Substitutions in a helical minibinder directed against PhnG

The target is PhnG, a subunit of the bacterial enzyme alpha-D-ribose 1-methylphosphonate 5-triphosphate synthase. The site spans one face of a β-sheet and the helices beside it, and combines hydrophobic patches with several arginines. The binder is a three-helix protein of 71 residues.

Target sequence: MTSGEVHEQERRKAAMAVLAHASGEDIVRLMATSGLPLDAEMLRGPECGLVTVRGRIGGGGAPFNVGEASVTRATARVASGVVGHAYALGRDKEKARLAAIADALWQEPEHQETLEAKVLAPLRQGLDQARDVKRAETAATKVDFFTMVRGED

Starting binder: DEEDEDFDEMLKAMEEFLNEDIEELNGEMSRQDLFDAARSFVYWYLVAMGMDSDDAYDEASDFAKKYVENQ

Co-folded model of the target and the binder:
Amino acid sequence: MTSGEVHEQERRKAAMAVLAHASGEDIVRLMATSGLPLDAEMLRGPECGLVTVRGRIGGGGAPFNVGEASVTRATARVASGVVGHAYALGRDKEKARLAAIADALWQEPEHQETLEAKVLAPLRQGLDQARDVKRAETAATKVDFFTMVRGED
Amino acid sequence: DEEDEDFDEMLKAMEEFLNEDIEELNGEMSRQDLFDAARSFVYWYLVAMGMDSDDAYDEASDFAKKYVENQ
Repeated sequence: MTSGEVHEQERRKAAMAVLAHASGEDIVRLMATSGLPLDAEMLRGPECGLVTVRGRIGGGGAPFNVGEASVTRATARVASGVVGHAYALGRDKEKARLAAIADALWQEPEHQETLEAKVLAPLRQGLDQARDVKRAETAATKVDFFTMVRGED
Repeated sequence: DEEDEDFDEMLKAMEEFLNEDIEELNGEMSRQDLFDAARSFVYWYLVAMGMDSDDAYDEASDFAKKYVENQ
């Protein structure tokens, strides 16, 4: 893999992380004010479904049984023909739709930098702030579940 | 044993979900589209389960590569 390809993959990874974690409300707001072309053909969804999950309860205890989580999925084709995909926890159809459009736009050289500057960077900043607040409020939320399962394993 | 069964069930759930997505897209996705879709789903899934984002990306990429090779 060339040096340019390594840099592009790192940027793609960072973009995927932001879109996966950001709130739907923030994605909607920032995409709407970005100036990016949001017109797209929805090849799939946005559509809610269930996916099987497994894990272990913290403290190294008994295995967590198979459960289900709501997921919303979307696939969008933007005007250039580029296809983007996104998934969102829960039933947030607008998050999934716009994240799929953003994924497609990110792949277009003419839109990638605008998406980074107008959407992804602000989302990342918000995620950093939210993470700091959740750490301060730690004890009672979903963050405790992930920390306990991952840290205790 | 039990951990292997848990992992196998997770892989099966991810693959079943991906197979449904491909069928709905009428099966005419390019290999790159298929890879991107598979990586995107697996990445999301692993991050939702608490995996570190860098690790999840690498694992998702490996899974997607194998998934595409088997299609």

All structures and binding effects described here are computed estimates that only experiment could confirm. Each mutant is compared with the baseline, the best design up to that point. Substitutions always refer to the binder.

The first mutant, D21A, scores below the starting design. D21, in helix 1, forms salt bridges with target R44 and R73 and a hydrogen bond with Y87. Alanine can make none of these, and the mutant cannot be placed reliably on the target, suggesting that the carboxylate is an anchor.

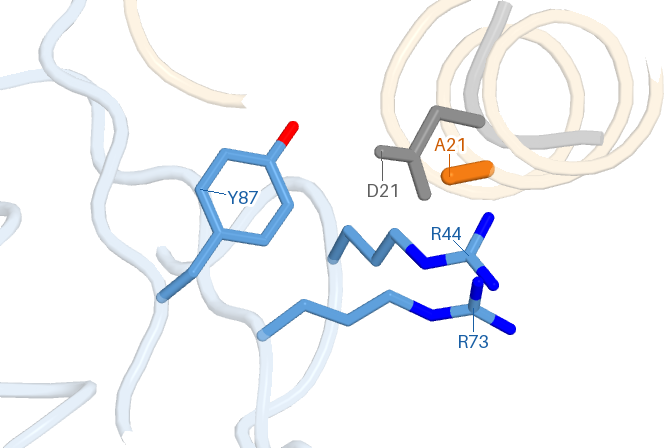
D21A laid onto the earlier pose near target R44, R73 and Y87, with the old side chain gray, the new one orange and target residues blue. Throughout, dashed lines are the polar contacts of just the one model drawn; the discussion ignores those that don't recur across predictions.

E3R leaves predicted affinity essentially unchanged, and is not kept. Reversing this charge at the start of helix 1 removes a salt bridge to target R56, but binder D6 pairs with R56 instead, which may compensate.

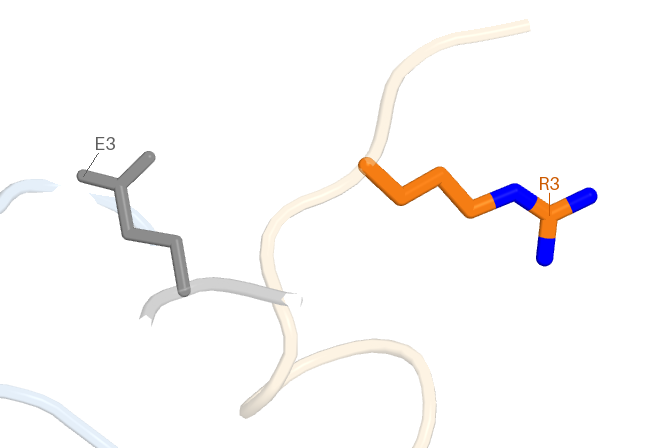
E3R, with the old binder laid onto the new pose and no target residue close enough to draw.

Combining E2R, E9D, F17M and Y57K gives a poorer predicted binder with no well-defined pose. E2 and E9 had little or no contact. F17 in helix 1, however, lay against target V71, R73 and Y87, while Y57 in helix 3 rested on K13 and M16 and hydrogen-bonded to Q9. Losing these rings is a plausible cause, though no substitution is isolated.

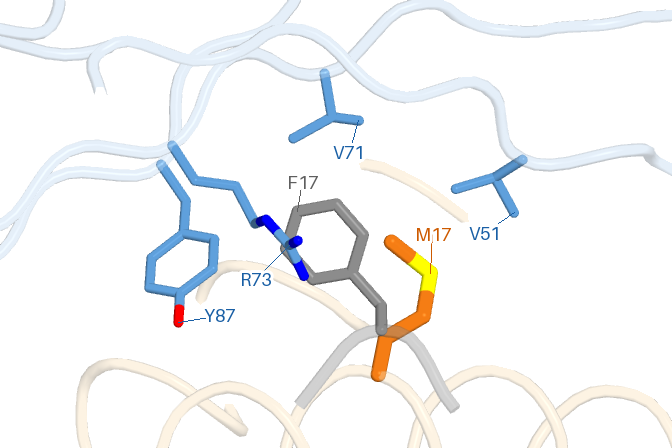
F17M beside target V51, V71, R73 and Y87.

With E24K and Y43V, predicted affinity is lower and the binding mode becomes uncertain. Lysine puts a positive charge where E24 in helix 1 paired with target R44. Valine shortens a helix 2 side chain that covered target M16 and A17. Either could be responsible.

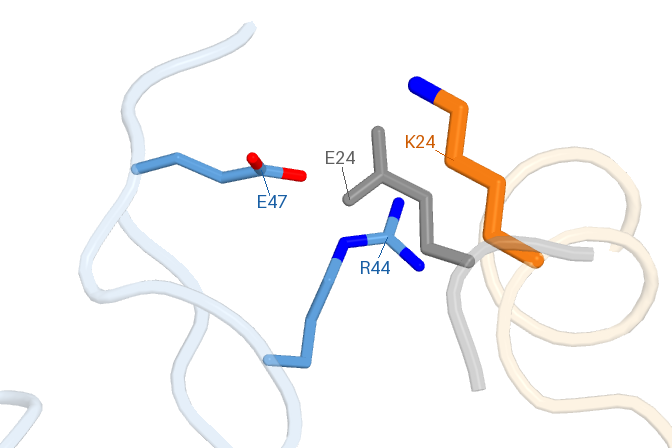
E24K beside target R44 and E47.

D36N scores above the baseline and is carried forward. The helix 2 aspartate only brushed target R12, H85 and Q107, whereas the neutral amide forms a hydrogen bond with Q107. That bond may explain the gain, which comes despite the loss of a salt bridge between binder D54 and target K13.

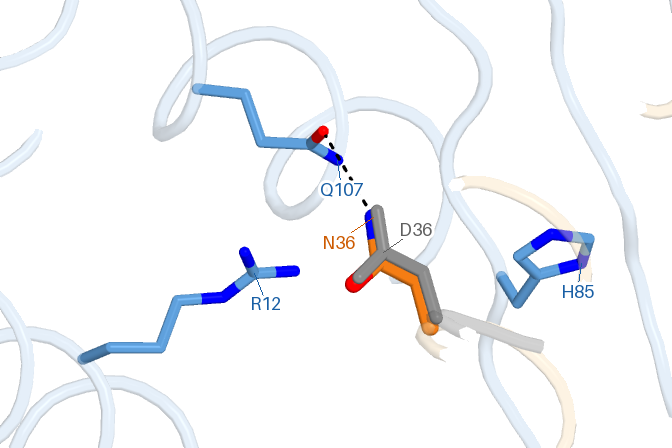
D36N beside target R12, H85 and Q107.

Predicted affinity is far lower for the mutant carrying D21Y, E24D, A48S and M49Y, and no dependable pose emerges. D21 and E24 both paired with target R44 and R73, so one charge is removed and the other drawn back on a shorter side chain. A48 grazed target F64, and M49 lay against V53 and F64. The result agrees with D21A, although the other substitutions may contribute.

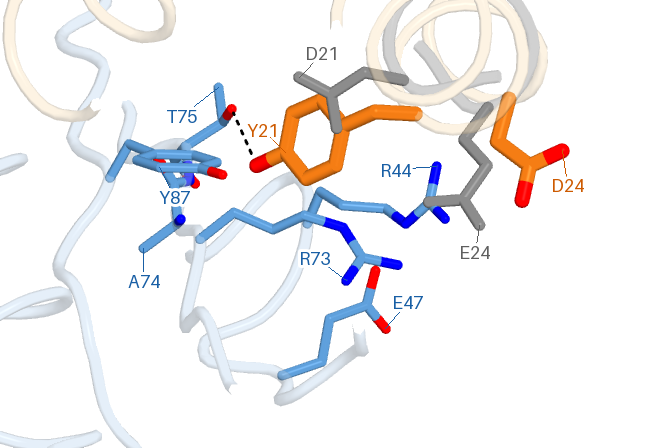
D21Y and E24D among target R44, E47, R73, A74, T75 and Y87.

The pair A37N and S53K scores below the baseline. A37 in helix 2 sat against target H85, and S53 in helix 3 hydrogen-bonded to H21. Both replacements are larger and might crowd these histidines, but without a trustworthy model of the complex the cause remains open.

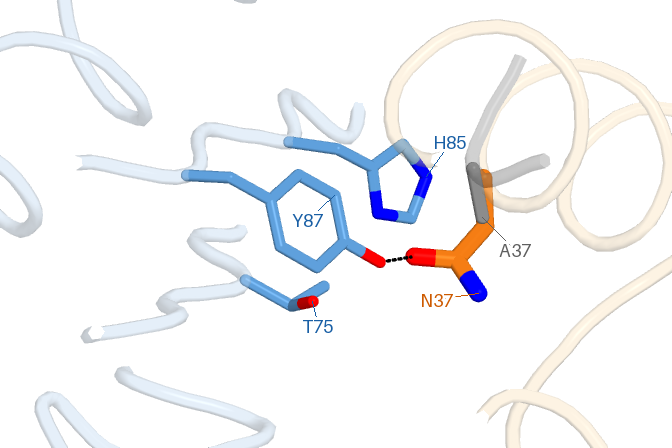
A37N beside target T75, H85 and Y87.

E9A with A37D makes a better predicted binder, which becomes the baseline. D37 keeps the contact with target H85 and adds a salt bridge to R44 and a hydrogen bond to Y87, while A9 largely withdraws from R54. Elsewhere, binder D6 pairs with target R56, and the N36–Q107 and Y45–V53 contacts disappear. An additional carboxylate beside R44 is the likeliest source of the gain, though it is not tested alone.

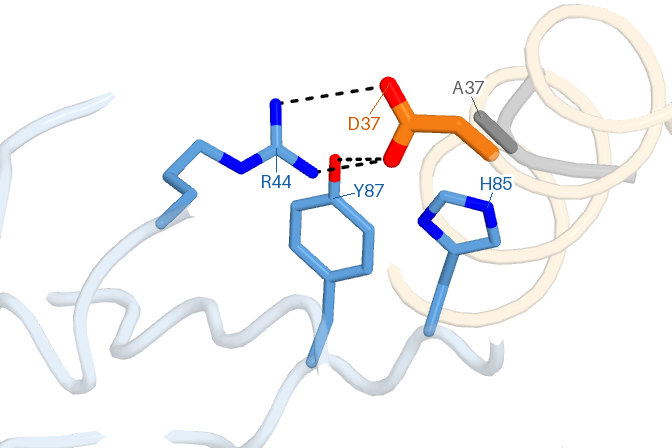
A37D beside target R44, H85 and Y87.

Together, F17I, S40A, Y43A and Y57N score far below the baseline. F17 covered target V51, V71 and R73, S40 met Y87, and the two tyrosines lay along the target helix bearing K13, M16 and A17. Smaller side chains presumably leave both sheet and helix poorly covered, and the mutant has no convincing placement.

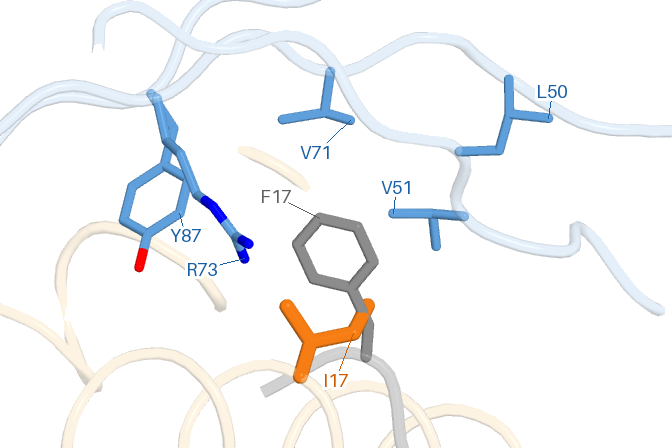
F17I beside target L50, V51, V71, R73 and Y87.

A much poorer predicted binder also results from D21S, D33E, D37A and F41W. Both aspartates that paired with target R44 are gone. Larger residues replace D33, which touched target V83 and H85, and F41, which fitted against V51 and Y87. The pose is unresolved, and the lost charges offer a likely but unproven explanation.

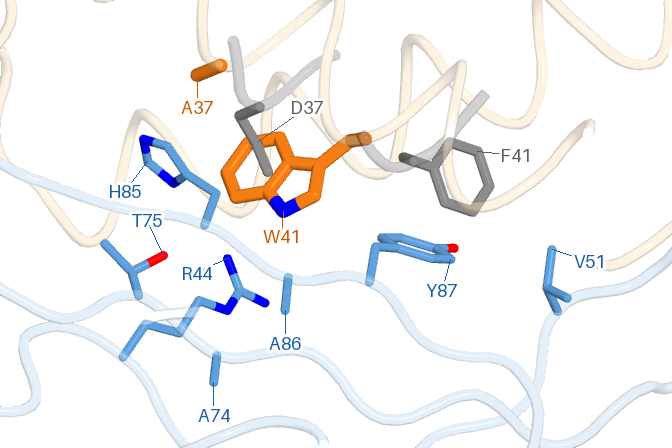
F41W and D37A among target R44, V51, A74, T75, H85, A86 and Y87.

F17Y and D58Y together give a far lower predicted affinity and an indeterminate pose. D58 in helix 3 had only slight contact with target K13, whereas F17 was seated against V51, V71 and R73. A hydroxyl may be hard to accommodate in that partly hydrophobic patch, but an effect of the new ring at 58 cannot be excluded.

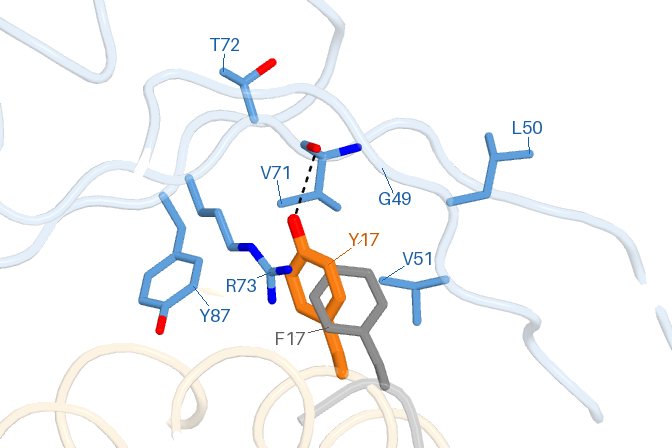
F17Y among target G49, L50, V51, V71, T72, R73 and Y87.

The mutant with E28Q, Y45V, A48G and Y57W scores above the baseline and replaces it. W57 gives up the hydrogen bond to target Q9 but spreads its larger ring across R12, K13 and M16. V45 loses the tyrosine's contacts with V51 and the T52 backbone, and, like Q28 and G48, touches the target only lightly.

The binder also shifts. Its M10 reaches target V53, F17 reaches G49 and D6 moves from R56 to R54, while W44 leaves V51. The gain could come from the tryptophan, from the new seating, or from both.

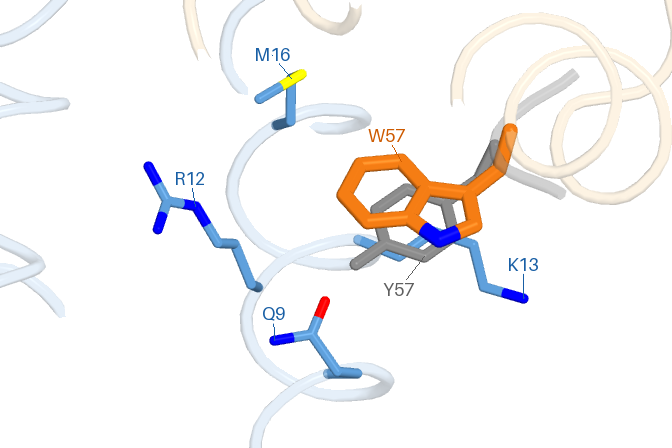
Y57W beside target Q9, R12, K13 and M16.

F41K with D54S is a far poorer predicted binder, for which no reliable complex is obtained. Lysine brings a charge into the spot where F41 met target V51 and Y87, which is probably costly. Serine also removes the salt bridge from D54 to target K13, present again in this baseline.

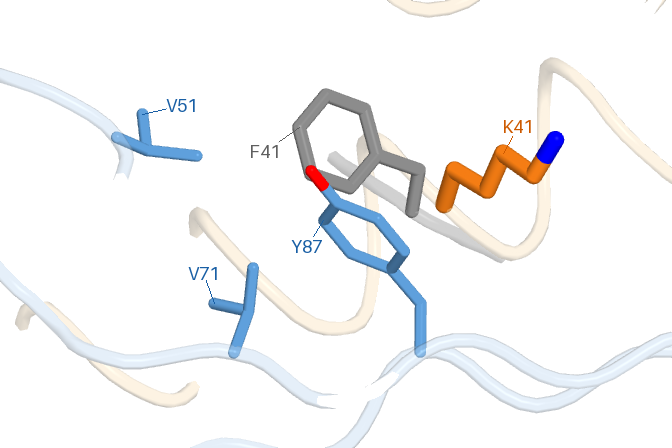
F41K beside target V51, V71 and Y87.

Predicted affinity is higher with D6A and Y43F, and both are retained. A6 stays against target R54 and adds F64, although binder M49 loses contact with F64. F43 keeps M16 and A17 and adds K13. Binder D54 also comes near the like charge of target E10. Both substitutions remove polar groups, which may suit these largely nonpolar contacts, but their shares cannot be separated.

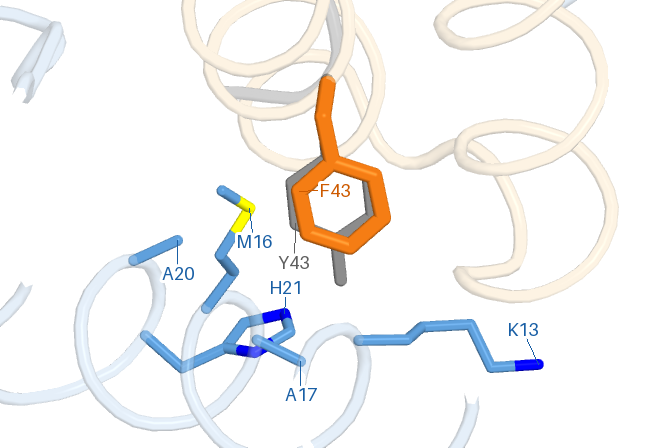
Y43F beside target K13, M16, A17, A20 and H21.

S53D scores level with the baseline and is not adopted. The serine now only skims target K13 and A17, and aspartate forms a hydrogen bond with H21. An added polar contact evidently need not bring a predicted gain.

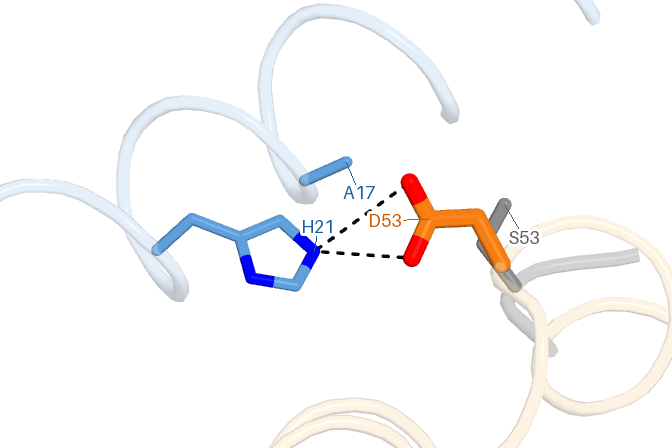
S53D beside target A17 and H21.

For D54Y, predicted affinity is lower. Tyrosine relieves the possible repulsion from target E10, but loses the salt bridge to K13 and makes little contact with either residue. The ion pair appears more useful here than a ring, although the D36N mutant scored well without it.

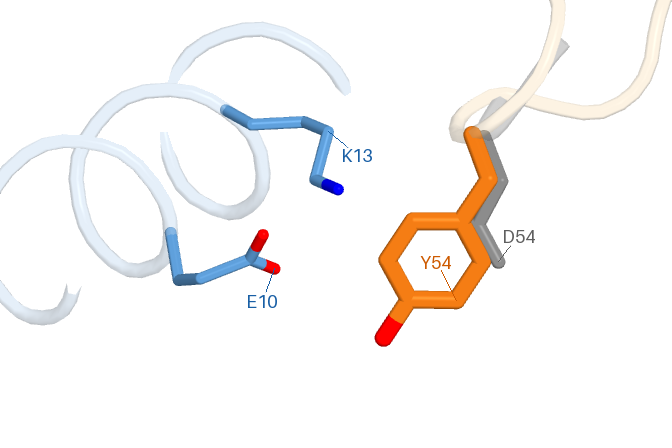
D54Y beside target E10 and K13.

The combination of F7N, F17Q, D37G and F41Q scores far below the baseline. Position 7 has no lasting contact before or after. Q17 keeps only a trace of contact with target V51, losing G49 and R73, and Q41 retains Y87 but loses V51. G37 forfeits the salt bridge to R44 and the hydrogen bonds to H85 and Y87. The pose shifts, and the A6–F64 contact and the bond from binder S40 to the H85 backbone are lost. The weakened hold on the sheet probably explains the decline.

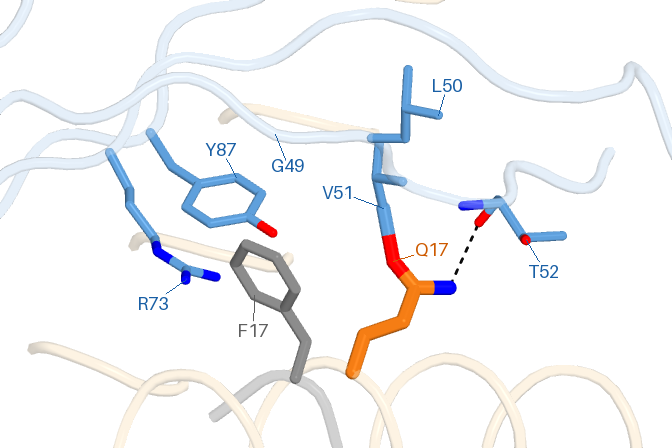
F17Q among target G49, L50, V51, T52, R73 and Y87.

L25F with D33E yields a poorer predicted binder. F25 in helix 1 adds target R44 to the existing L43 contact, while E33 stays on V83 but loses the backbone hydrogen bond with H85. The A6–F64 and M29–H85 contacts also go, so the larger side chains may disturb the surrounding fit.

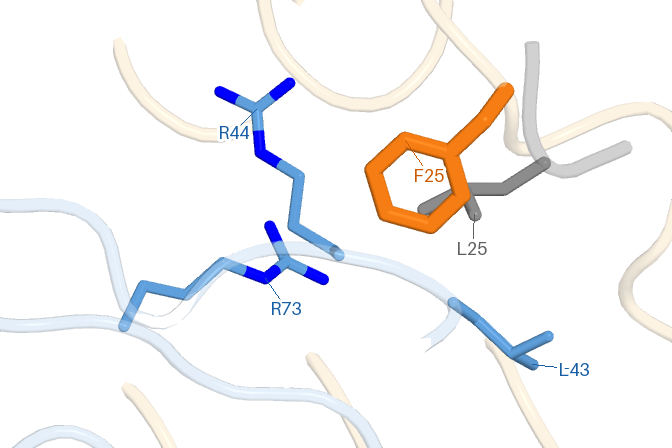
L25F beside target L43, R44 and R73.

R39M makes no appreciable difference to predicted affinity, and the baseline stands. Methionine at this helix 2 position has no persistent target contact. It removes both a hydrogen bond to Q9 and a like-charge approach to R12, effects that may cancel.

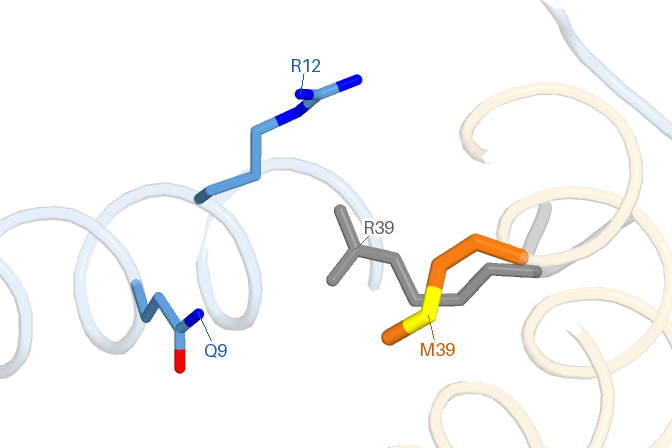
R39M beside target Q9 and R12.

The best design is therefore the one reached with D6A and Y43F, which also carries E9A, E28Q, D36N, A37D, Y45V, A48G and Y57W. It scores far above the starting design, and its interface is predicted with confidence.

Final binder: DEEDEAFDAMLKAMEEFLNEDIEELNGQMSRQDLFNDARSFVFWVLVGMGMDSDDAWDEASDFAKKYVENQ

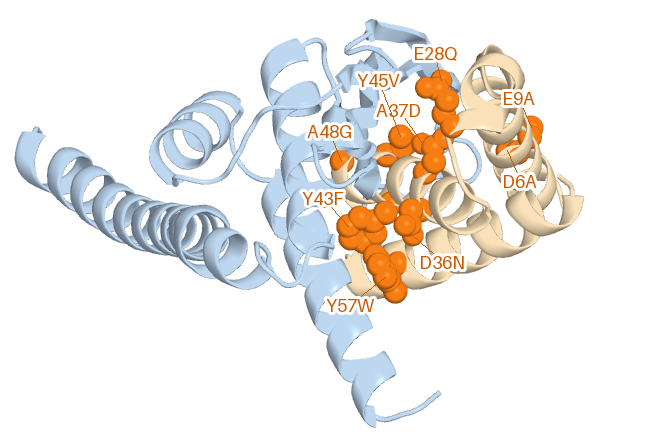
The final complex, with the target pale blue, the binder pale orange and side chains that differ from the start shown as orange spheres.

Against PhnG, the predictions favor carboxylates at binder positions 21 and 37, facing the cluster of target R44, R73, H85 and Y87, and another at 54 beside K13. They favor phenylalanine at 17 and 41 over target V51, and aromatic rings at 43 and 57 along the helix bearing K13 and M16. W44 lies between the target's sheet and helices, against L19, A20, Y87 and A99, although its importance is never tested by substitution. Positions 3, 39 and 53 tolerate the changes tried.

The predictions disfavor removing the charge at 21 or placing tyrosine at 54. On the weaker evidence of combined substitutions, they also disfavor losing the carboxylate at 37, adding polar groups at 17 or 41, shrinking the rings at 43 or 57, and enlarging the side chains at 25 and 33.